Interviewer: The target is a domain of human cardiac myosin-binding protein C, of the Ig-like C2 type.

Its sequence is: PIGLFVMRPQDGEVTVGGSITFSARVAGASLLKPPVVKWFKGKWVDLSSKVGQHLQLHDSYDRASKVYLFELHITDAQPAFTGSYRCEVSTKDKFDCSNFNLTV

The starting antibody Fv, with heavy (HC) and light (LC) chains each numbered sequentially, is: VH: EVQLVESGGGLVQPGGSLRLSCAASGFTVSKYYMNWVRQAPGKGLEWVGQIYYLYGTTTTHYAESVKGRFTISRDDSKNSLYLQMNSLKTEDTAVYYCARETDYGEPGMDYWGQGTTVTVSS VL: DIVMTQTPLSLSVTPGQPASISCKSSQSLLYRPIDDYLNWVLQKPGQSPQRLIYEVSNRVSGVPDRFSGSGSGTDFTLKISRVEAEDVGVYYCMQDKGFKTFGQGTKLEIK

In silico complex, binder last:
Amino acid sequence: PIGLFVMRPQDGEVTVGGSITFSARVAGASLLKPPVVKWFKGKWVDLSSKVGQHLQLHDSYDRASKVYLFELHITDAQPAFTGSYRCEVSTKDKFDCSNFNLTV
Amino acid sequence: EVQLVESGGGLVQPGGSLRLSCAASGFTVSKYYMNWVRQAPGKGLEWVGQIYYLYGTTTTHYAESVKGRFTISRDDSKNSLYLQMNSLKTEDTAVYYCARETDYGEPGMDYWGQGTTVTVSS
Amino acid sequence: DIVMTQTPLSLSVTPGQPASISCKSSQSLLYRPIDDYLNWVLQKPGQSPQRLIYEVSNRVSGVPDRFSGSGSGTDFTLKISRVEAEDVGVYYCMQDKGFKTFGQGTKLEIK
Repeated sequence: PIGLFVMRPQDGEVTVGGSITFSARVAGASLLKPPVVKWFKGKWVDLSSKVGQHLQLHDSYDRASKVYLFELHITDAQPAFTGSYRCEVSTKDKFDCSNFNLTV
Repeated sequence: EVQLVESGGGLVQPGGSLRLSCAASGFTVSKYYMNWVRQAPGKGLEWVGQIYYLYGTTTTHYAESVKGRFTISRDDSKNSLYLQMNSLKTEDTAVYYCARETDYGEPGMDYWGQGTTVTVSS
Repeated sequence: DIVMTQTPLSLSVTPGQPASISCKSSQSLLYRPIDDYLNWVLQKPGQSPQRLIYEVSNRVSGVPDRFSGSGSGTDFTLKISRVEAEDVGVYYCMQDKGFKTFGQGTKLEIK
């Protein structure tokens, strides 16, 4: 029952050409360093290698709530982006992940 | 209905080159991971490599046994997949299959072609 | 590369009897939270390979329920509860935790 996510990314739908953002929130109050986040499509496609016109990754930290926010921004969505996705979060001693789907 | 048809196999001498084709119908090649898998006579299956297009980039991966000698490419206007084989060796003798792969629903290589035979001998 | 080792390499079975095929990997195929990346593929005589089981134990749509997969980590098993004539062929386990590799195959024949 103990995981790293305060809020997990949710399944999403977007029309072709539209935009959508997937978000994950991780509590930071007990962390010495920022958590490491990776986003994947399917089993092995690391989305950091796909950043560009259609895809951006953004991280932020809210000092008041002490919560990290990780975002996957998809723009000008294409039908080929449909599928399963995964957000992985690591700290020094813990690992967690959350699966979600995109339908275009 | 989904179909994959390989062609371009034949007899070639060691050190030679050959290009295999895989014509796809019933789906769009650029929307899937596409694989080449081969089977030497009387032997088991061996993955050769894959190609996919996602978020504006094309990615290829190759088995170590063929890296540097084989190149996978795709022609979206013809909905076709190609395997360029250079510096062929006798151990490359095999039936070559193309296979579609999905990472959604029931993941894995869900459709296979009939195969095309490559023989490398002097 | 992850090496996949199947036993036996050949199996001759009386129709109606069970069959069991073992597959061992050189590295654990488990990746939390995703299940083990182990698949089973069947190549019937004169045909192209076809999927049978994905992620250890999930039968692909259309595969009879006499086929079952089990195992975890490095040790996996495919069982056929009652072998039928249509089950003849070569069975391969395949991992896709890394770049795909297959076992050597197990040839199933009817006595």

Designer: All the structures and binding effects discussed here are predicted, and none is measured.

Interviewer: What does changing LC tyrosine 37 to tryptophan do?

Designer: The variant is expected to bind about as well as the starting design, which remains our reference. In CDR-L1, the tyrosine rests against target Lys43 and Trp44. The larger tryptophan keeps only Lys43, so its extra surface appears to add nothing useful.

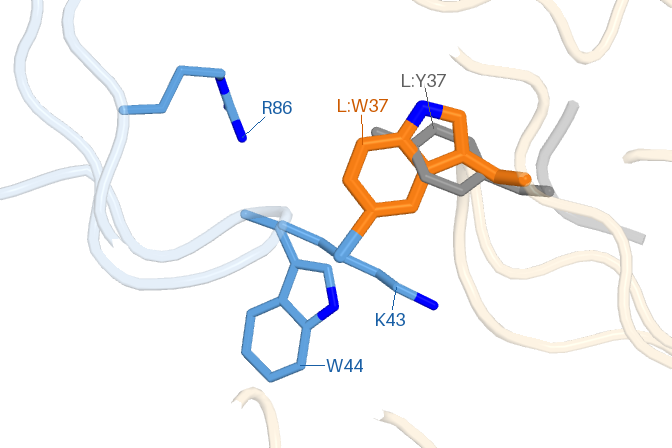
LC tyrosine 37 to tryptophan, with the old side chain in gray, the new one in orange, and target Lys43, Trp44 and Arg86 in blue. Each close-up shows one of several predicted models, with close polar atoms joined by dashes; only those that persist from model to model count as bonds in the text.

Interviewer: And HC threonine 57 to tryptophan?

Designer: This is expected to be a far stronger binder, and it becomes the reference. The threonine, in CDR-H2, hydrogen-bonds to target Lys50. Tryptophan lies against that lysine and hydrogen-bonds to the target backbone at Lys50 and Val51. A broad ring plausibly suits the lysine's long hydrocarbon stem. Nearby, HC Leu54 gains target Ala80, and HC Tyr55 trades target Ile74 for Lys41.

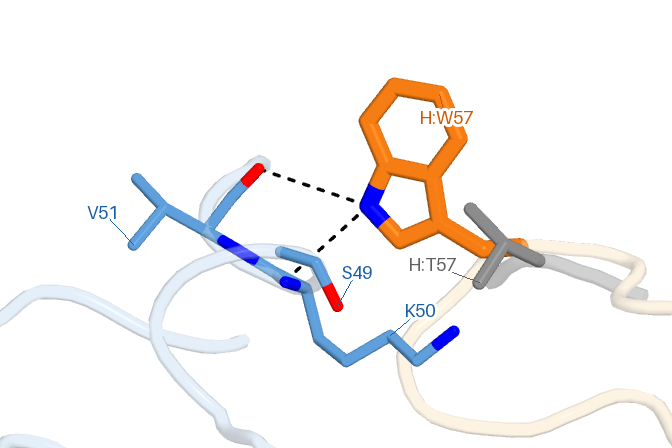
HC threonine 57 to tryptophan, beside target Ser49, Lys50 and Val51.

Interviewer: How does HC tyrosine 55 to leucine fare?

Designer: A weaker binder is expected, so tyrosine stays. Its ring sits among target Lys41, Leu47, Lys50, Leu55 and Phe81, and it hydrogen-bonds to Tyr85. Leucine reaches target Ile74 but gives up Lys41, Leu47 and the bond to Tyr85. It probably fills this largely hydrophobic pocket less well, though contacts also shift around target residues 78 to 82.

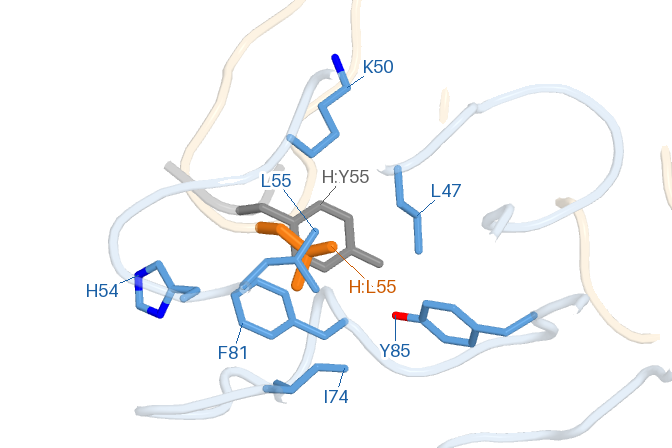
HC tyrosine 55 to leucine, among target Leu47, Lys50, His54, Leu55, Ile74, Phe81 and Tyr85.

Interviewer: What about HC threonine 59 to methionine?

Designer: That variant is expected to be a far weaker binder and is set aside. This CDR-H2 threonine hydrogen-bonds to target Lys50. Methionine is longer and has no hydroxyl, which may be the trouble, but the variant has no reliably modelled complex to confirm it.

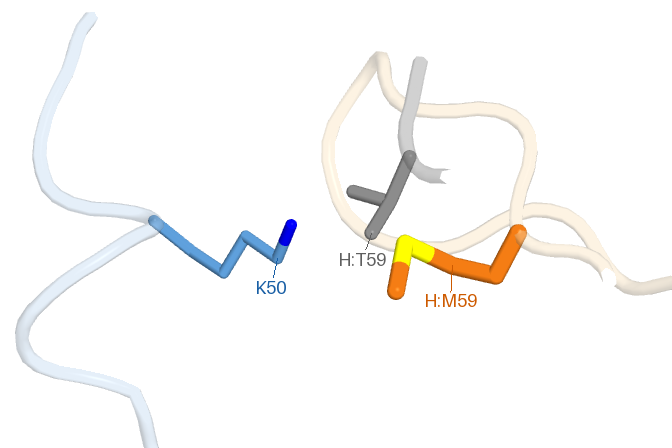
HC threonine 59 to methionine, with target Lys50.

Interviewer: Suppose we change HC tryptophan 57 to serine.

Designer: Expect a much weaker binder, so the reference keeps tryptophan. The prediction cannot place this variant on the target with confidence. My inference is that serine, like the original threonine, is too small to cover target Lys50 while reaching the backbone there and at Val51.

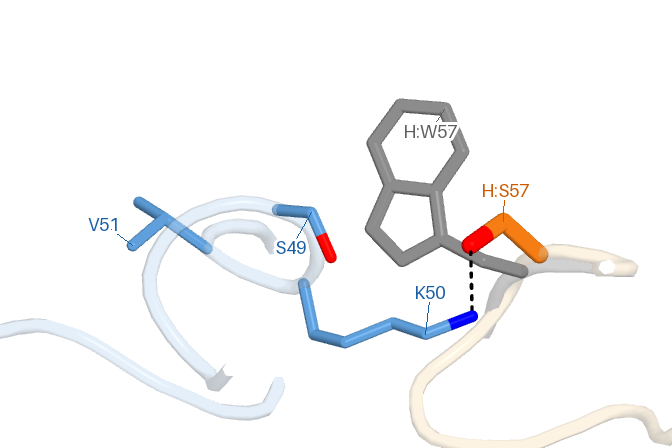
HC tryptophan 57 to serine, next to target Ser49, Lys50 and Val51.

Interviewer: What comes of HC tyrosine 55 to isoleucine?

Designer: It is expected to be a far weaker binder and is not kept. No dependable bound structure emerges, so its contacts are unknown. Isoleucine lacks the ring that sits between target Leu47, Leu55 and Phe81, and its branching close to the backbone may make it more awkward here than leucine.

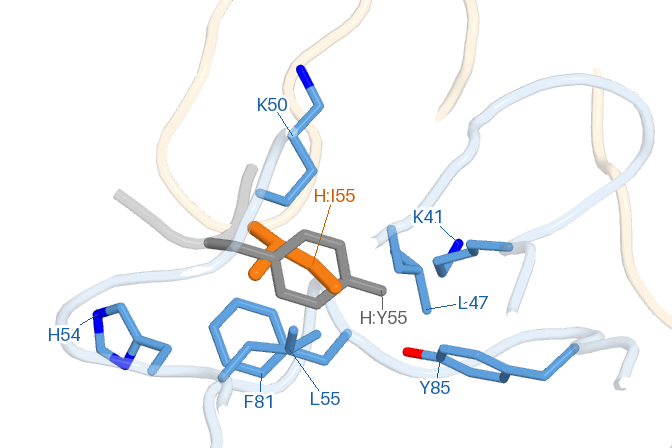
HC tyrosine 55 to isoleucine, with target residues including Leu47, Leu55, Phe81 and Tyr85.

Interviewer: And next door, HC leucine 54 to tryptophan?

Designer: A far weaker binder is the expectation, and leucine remains. It nestles against target Lys41, Ala80 and Phe81. Tryptophan may be too bulky for that space, although the variant's placement is too uncertain to show a clash.

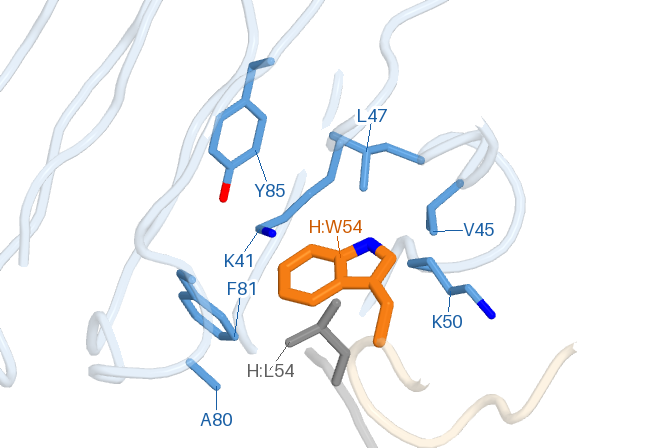
HC leucine 54 to tryptophan, with target residues including Lys41, Ala80 and Phe81.

Interviewer: In CDR-H1, what does HC lysine 31 to aspartate do?

Designer: This variant is expected to be a stronger binder and takes over as the reference. Lysine only grazes target Ala80, whereas aspartate settles against Pro79 and Ala80 in a short helix. HC Tyr53 also gains a hydrogen bond to target Gln78 and contact with Gln78 and Ala80, while HC Leu54 lets go of Ala80. A short, negative side chain often suits the start of a helix, which may explain the closer fit.

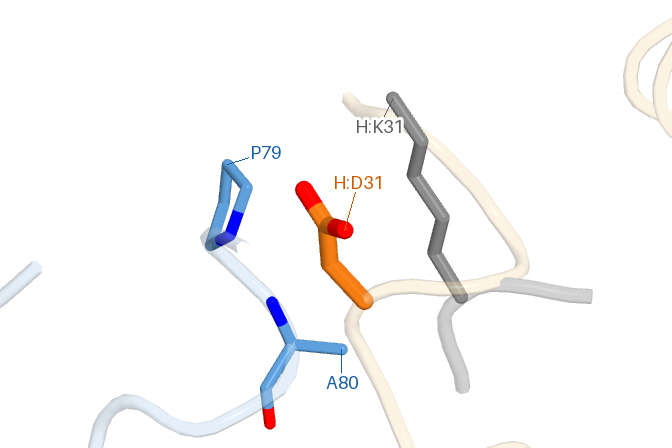
HC lysine 31 to aspartate, beside target Pro79 and Ala80.

Interviewer: How about HC glutamine 50 to tyrosine?

Designer: It is expected to be a much weaker binder, so glutamine stays. This CDR-H2 residue leans on target Trp44, which tyrosine hardly reaches. HC Tyr52 loses Trp44 too, and HC Tyr53 loses target Gln78. The ring seems to disturb its neighbours, and a new hydrogen bond from LC Tyr31 to target Arg86 does not appear to compensate.

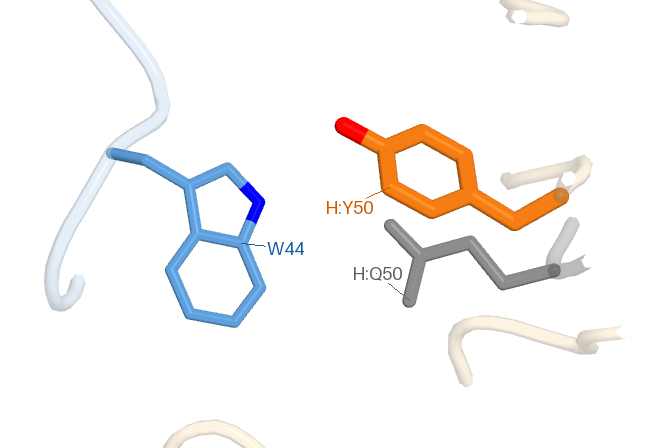
HC glutamine 50 to tyrosine, with target Trp44.

Interviewer: What happens with HC leucine 54 to glutamate?

Designer: The substitution is expected to give a far weaker binder and is dropped. Leucine fits against target Lys41 and Phe81, while glutamate merely brushes Val45, Lys50 and Phe81, forming no salt bridge with either lysine. Elsewhere, the HC Asp103 backbone gains a hydrogen bond to target Ser84, and LC Ile34 loses target Cys97. Taken with the tryptophan result, this suggests a need for a medium-sized nonpolar side chain.

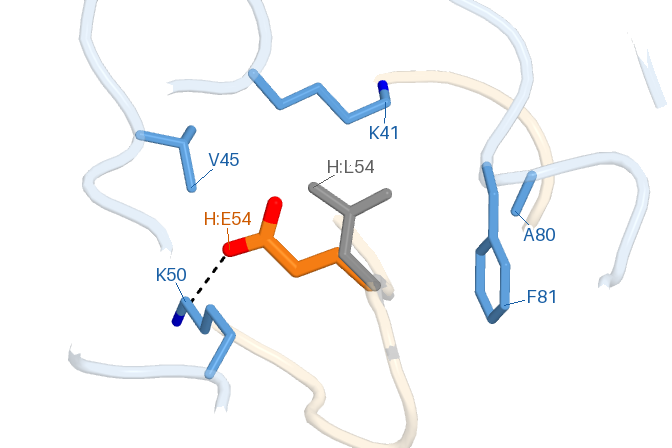
HC leucine 54 to glutamate, among target Lys41, Val45, Lys50, Ala80 and Phe81.

Interviewer: And HC threonine 59 to aspartate?

Designer: A far weaker binder is expected here, leaving threonine in place. The hydrogen bond to target Lys50 becomes a salt bridge, and LC Tyr37 gains a hydrogen bond to the backbone of target Lys43, so the new contacts don't explain the result. However, HC Tyr53 loses its hold on target Gln78 and Ala80. That loss, or the cost of stripping water from a carboxylate, may outweigh the charge pairing.

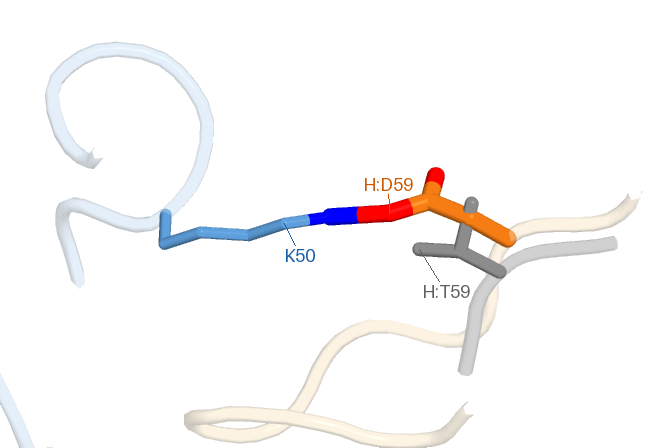
HC threonine 59 to aspartate, with target Lys50.

Interviewer: What is the effect of HC tyrosine 55 to phenylalanine?

Designer: It is expected to be a stronger binder, and this is now the reference. The hydrogen bond to target Tyr85 goes, as does contact with Lys41. The ring still touches target Leu47, Lys50, Leu55, Phe81 and Tyr85, and adds His54 and Ile74. The pocket apparently values the aromatic ring, which may seat better without a polar tip.

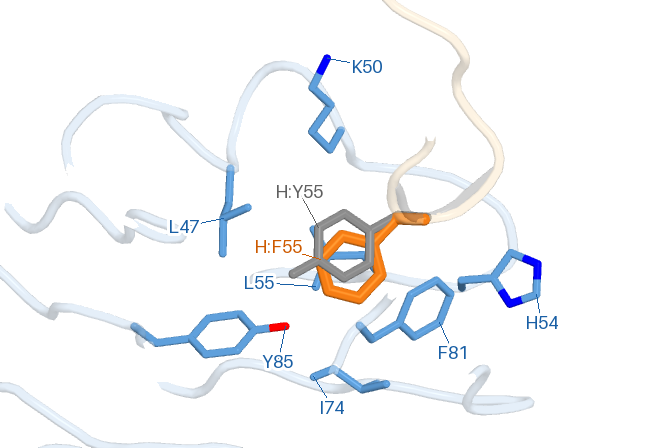
HC tyrosine 55 to phenylalanine, among target Leu47, Lys50, His54, Leu55, Ile74, Phe81 and Tyr85.

Interviewer: And HC phenylalanine 55 to serine?

Designer: That is expected to be a far weaker binder, so phenylalanine is retained. Serine hydrogen-bonds to the backbone of target Lys50 but keeps close packing only with Phe81. Hydrogen bonds to the target backbone also disappear, from HC Asp31 to Ala80 and from HC Trp57 to Lys50. The likely cost is a pocket left mostly empty.

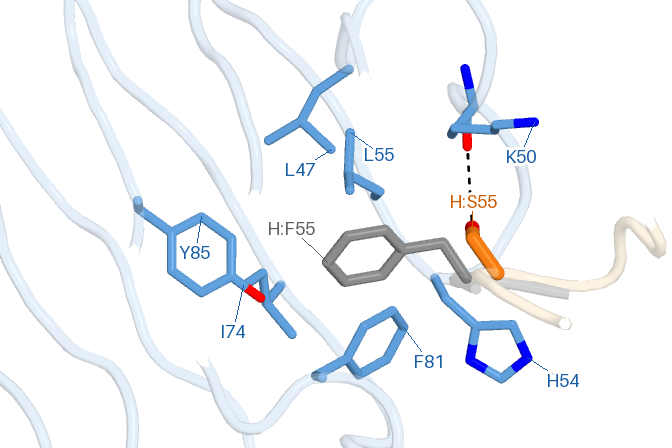
HC phenylalanine 55 to serine, with target residues including Leu47, Lys50, Ile74 and Phe81.

Interviewer: In CDR-L3, how does LC phenylalanine 99 to proline compare?

Designer: Predicted binding is essentially unchanged, and the reference stands. Neither residue makes lasting contact with the target, which probably explains why such a different side chain is tolerated.

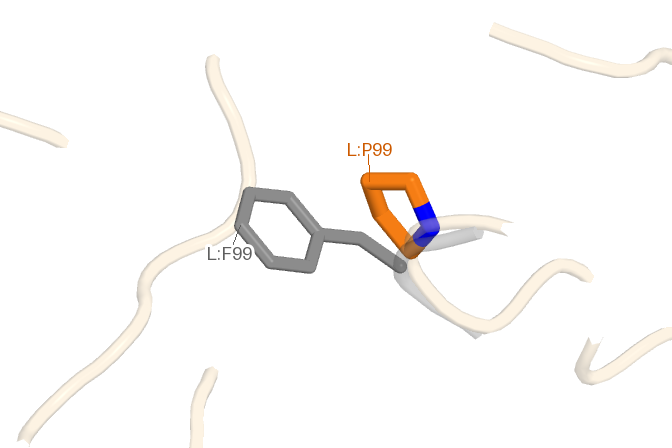
LC phenylalanine 99 to proline, with no target residue near enough to draw.

Interviewer: What about LC isoleucine 34 to valine?

Designer: It is expected to be a comparable binder, so the reference keeps isoleucine. That CDR-L1 residue touches target Arg86 on a strand, while the shorter valine has no consistent partner. The contact seems to contribute little.

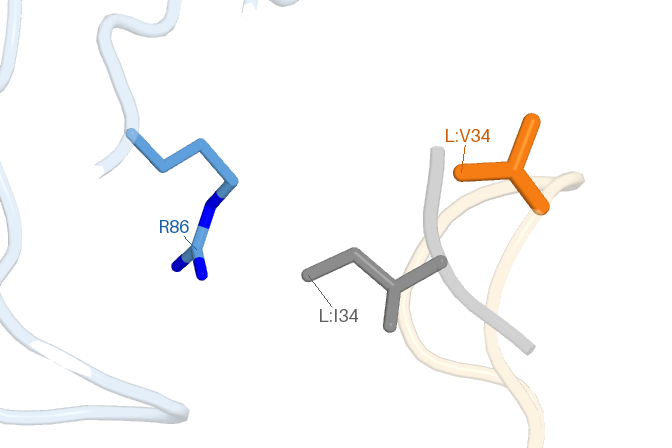
LC isoleucine 34 to valine, with target Arg86.

Interviewer: Which design ranks highest overall?

Designer: The one combining HC threonine 57 to tryptophan, HC lysine 31 to aspartate and HC tyrosine 55 to phenylalanine. It is expected to be a far stronger binder than the start, and its interface is modelled with confidence.

Its sequence is: VH: EVQLVESGGGLVQPGGSLRLSCAASGFTVSDYYMNWVRQAPGKGLEWVGQIYYLFGWTTTHYAESVKGRFTISRDDSKNSLYLQMNSLKTEDTAVYYCARETDYGEPGMDYWGQGTTVTVSS VL: DIVMTQTPLSLSVTPGQPASISCKSSQSLLYRPIDDYLNWVLQKPGQSPQRLIYEVSNRVSGVPDRFSGSGSGTDFTLKISRVEAEDVGVYYCMQDKGFKTFGQGTKLEIK

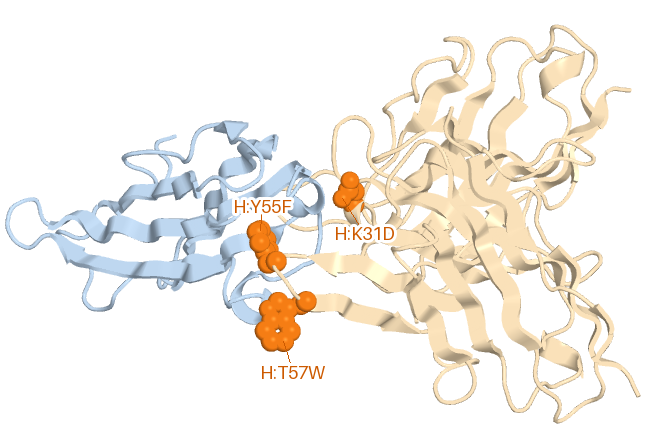
The whole final complex, with the target in pale blue, the binder in pale orange and the side chains that differ from the start as orange spheres.

Interviewer: So what does this target want from a binder?

Designer: The predictions favor an interface built around CDR-H2. They prefer phenylalanine at HC 55, in the pocket lined by target Leu47, Leu55, Ile74, Phe81 and Tyr85, and tryptophan at HC 57, against target Lys50 and the adjoining backbone. Around these, they favor a medium-sized nonpolar leucine at HC 54, a small neutral hydrogen-bonding threonine at HC 59, glutamine at HC 50 against target Trp44, and a short aspartate at HC 31 beside target Pro79 and Ala80.

The modelled interface also has salt bridges from HC Asp103 to target Lys41 and from LC Asp96 to target Lys43, though no variant tests them. The substitutions at LC 34, 37 and 99 make little predicted difference.

The predictions argue against losing the ring at HC 55 or 57, putting a bulky aromatic at HC 50 or 54, using methionine at HC 59, or placing an acid at HC 54 or 59, even with target lysines close by.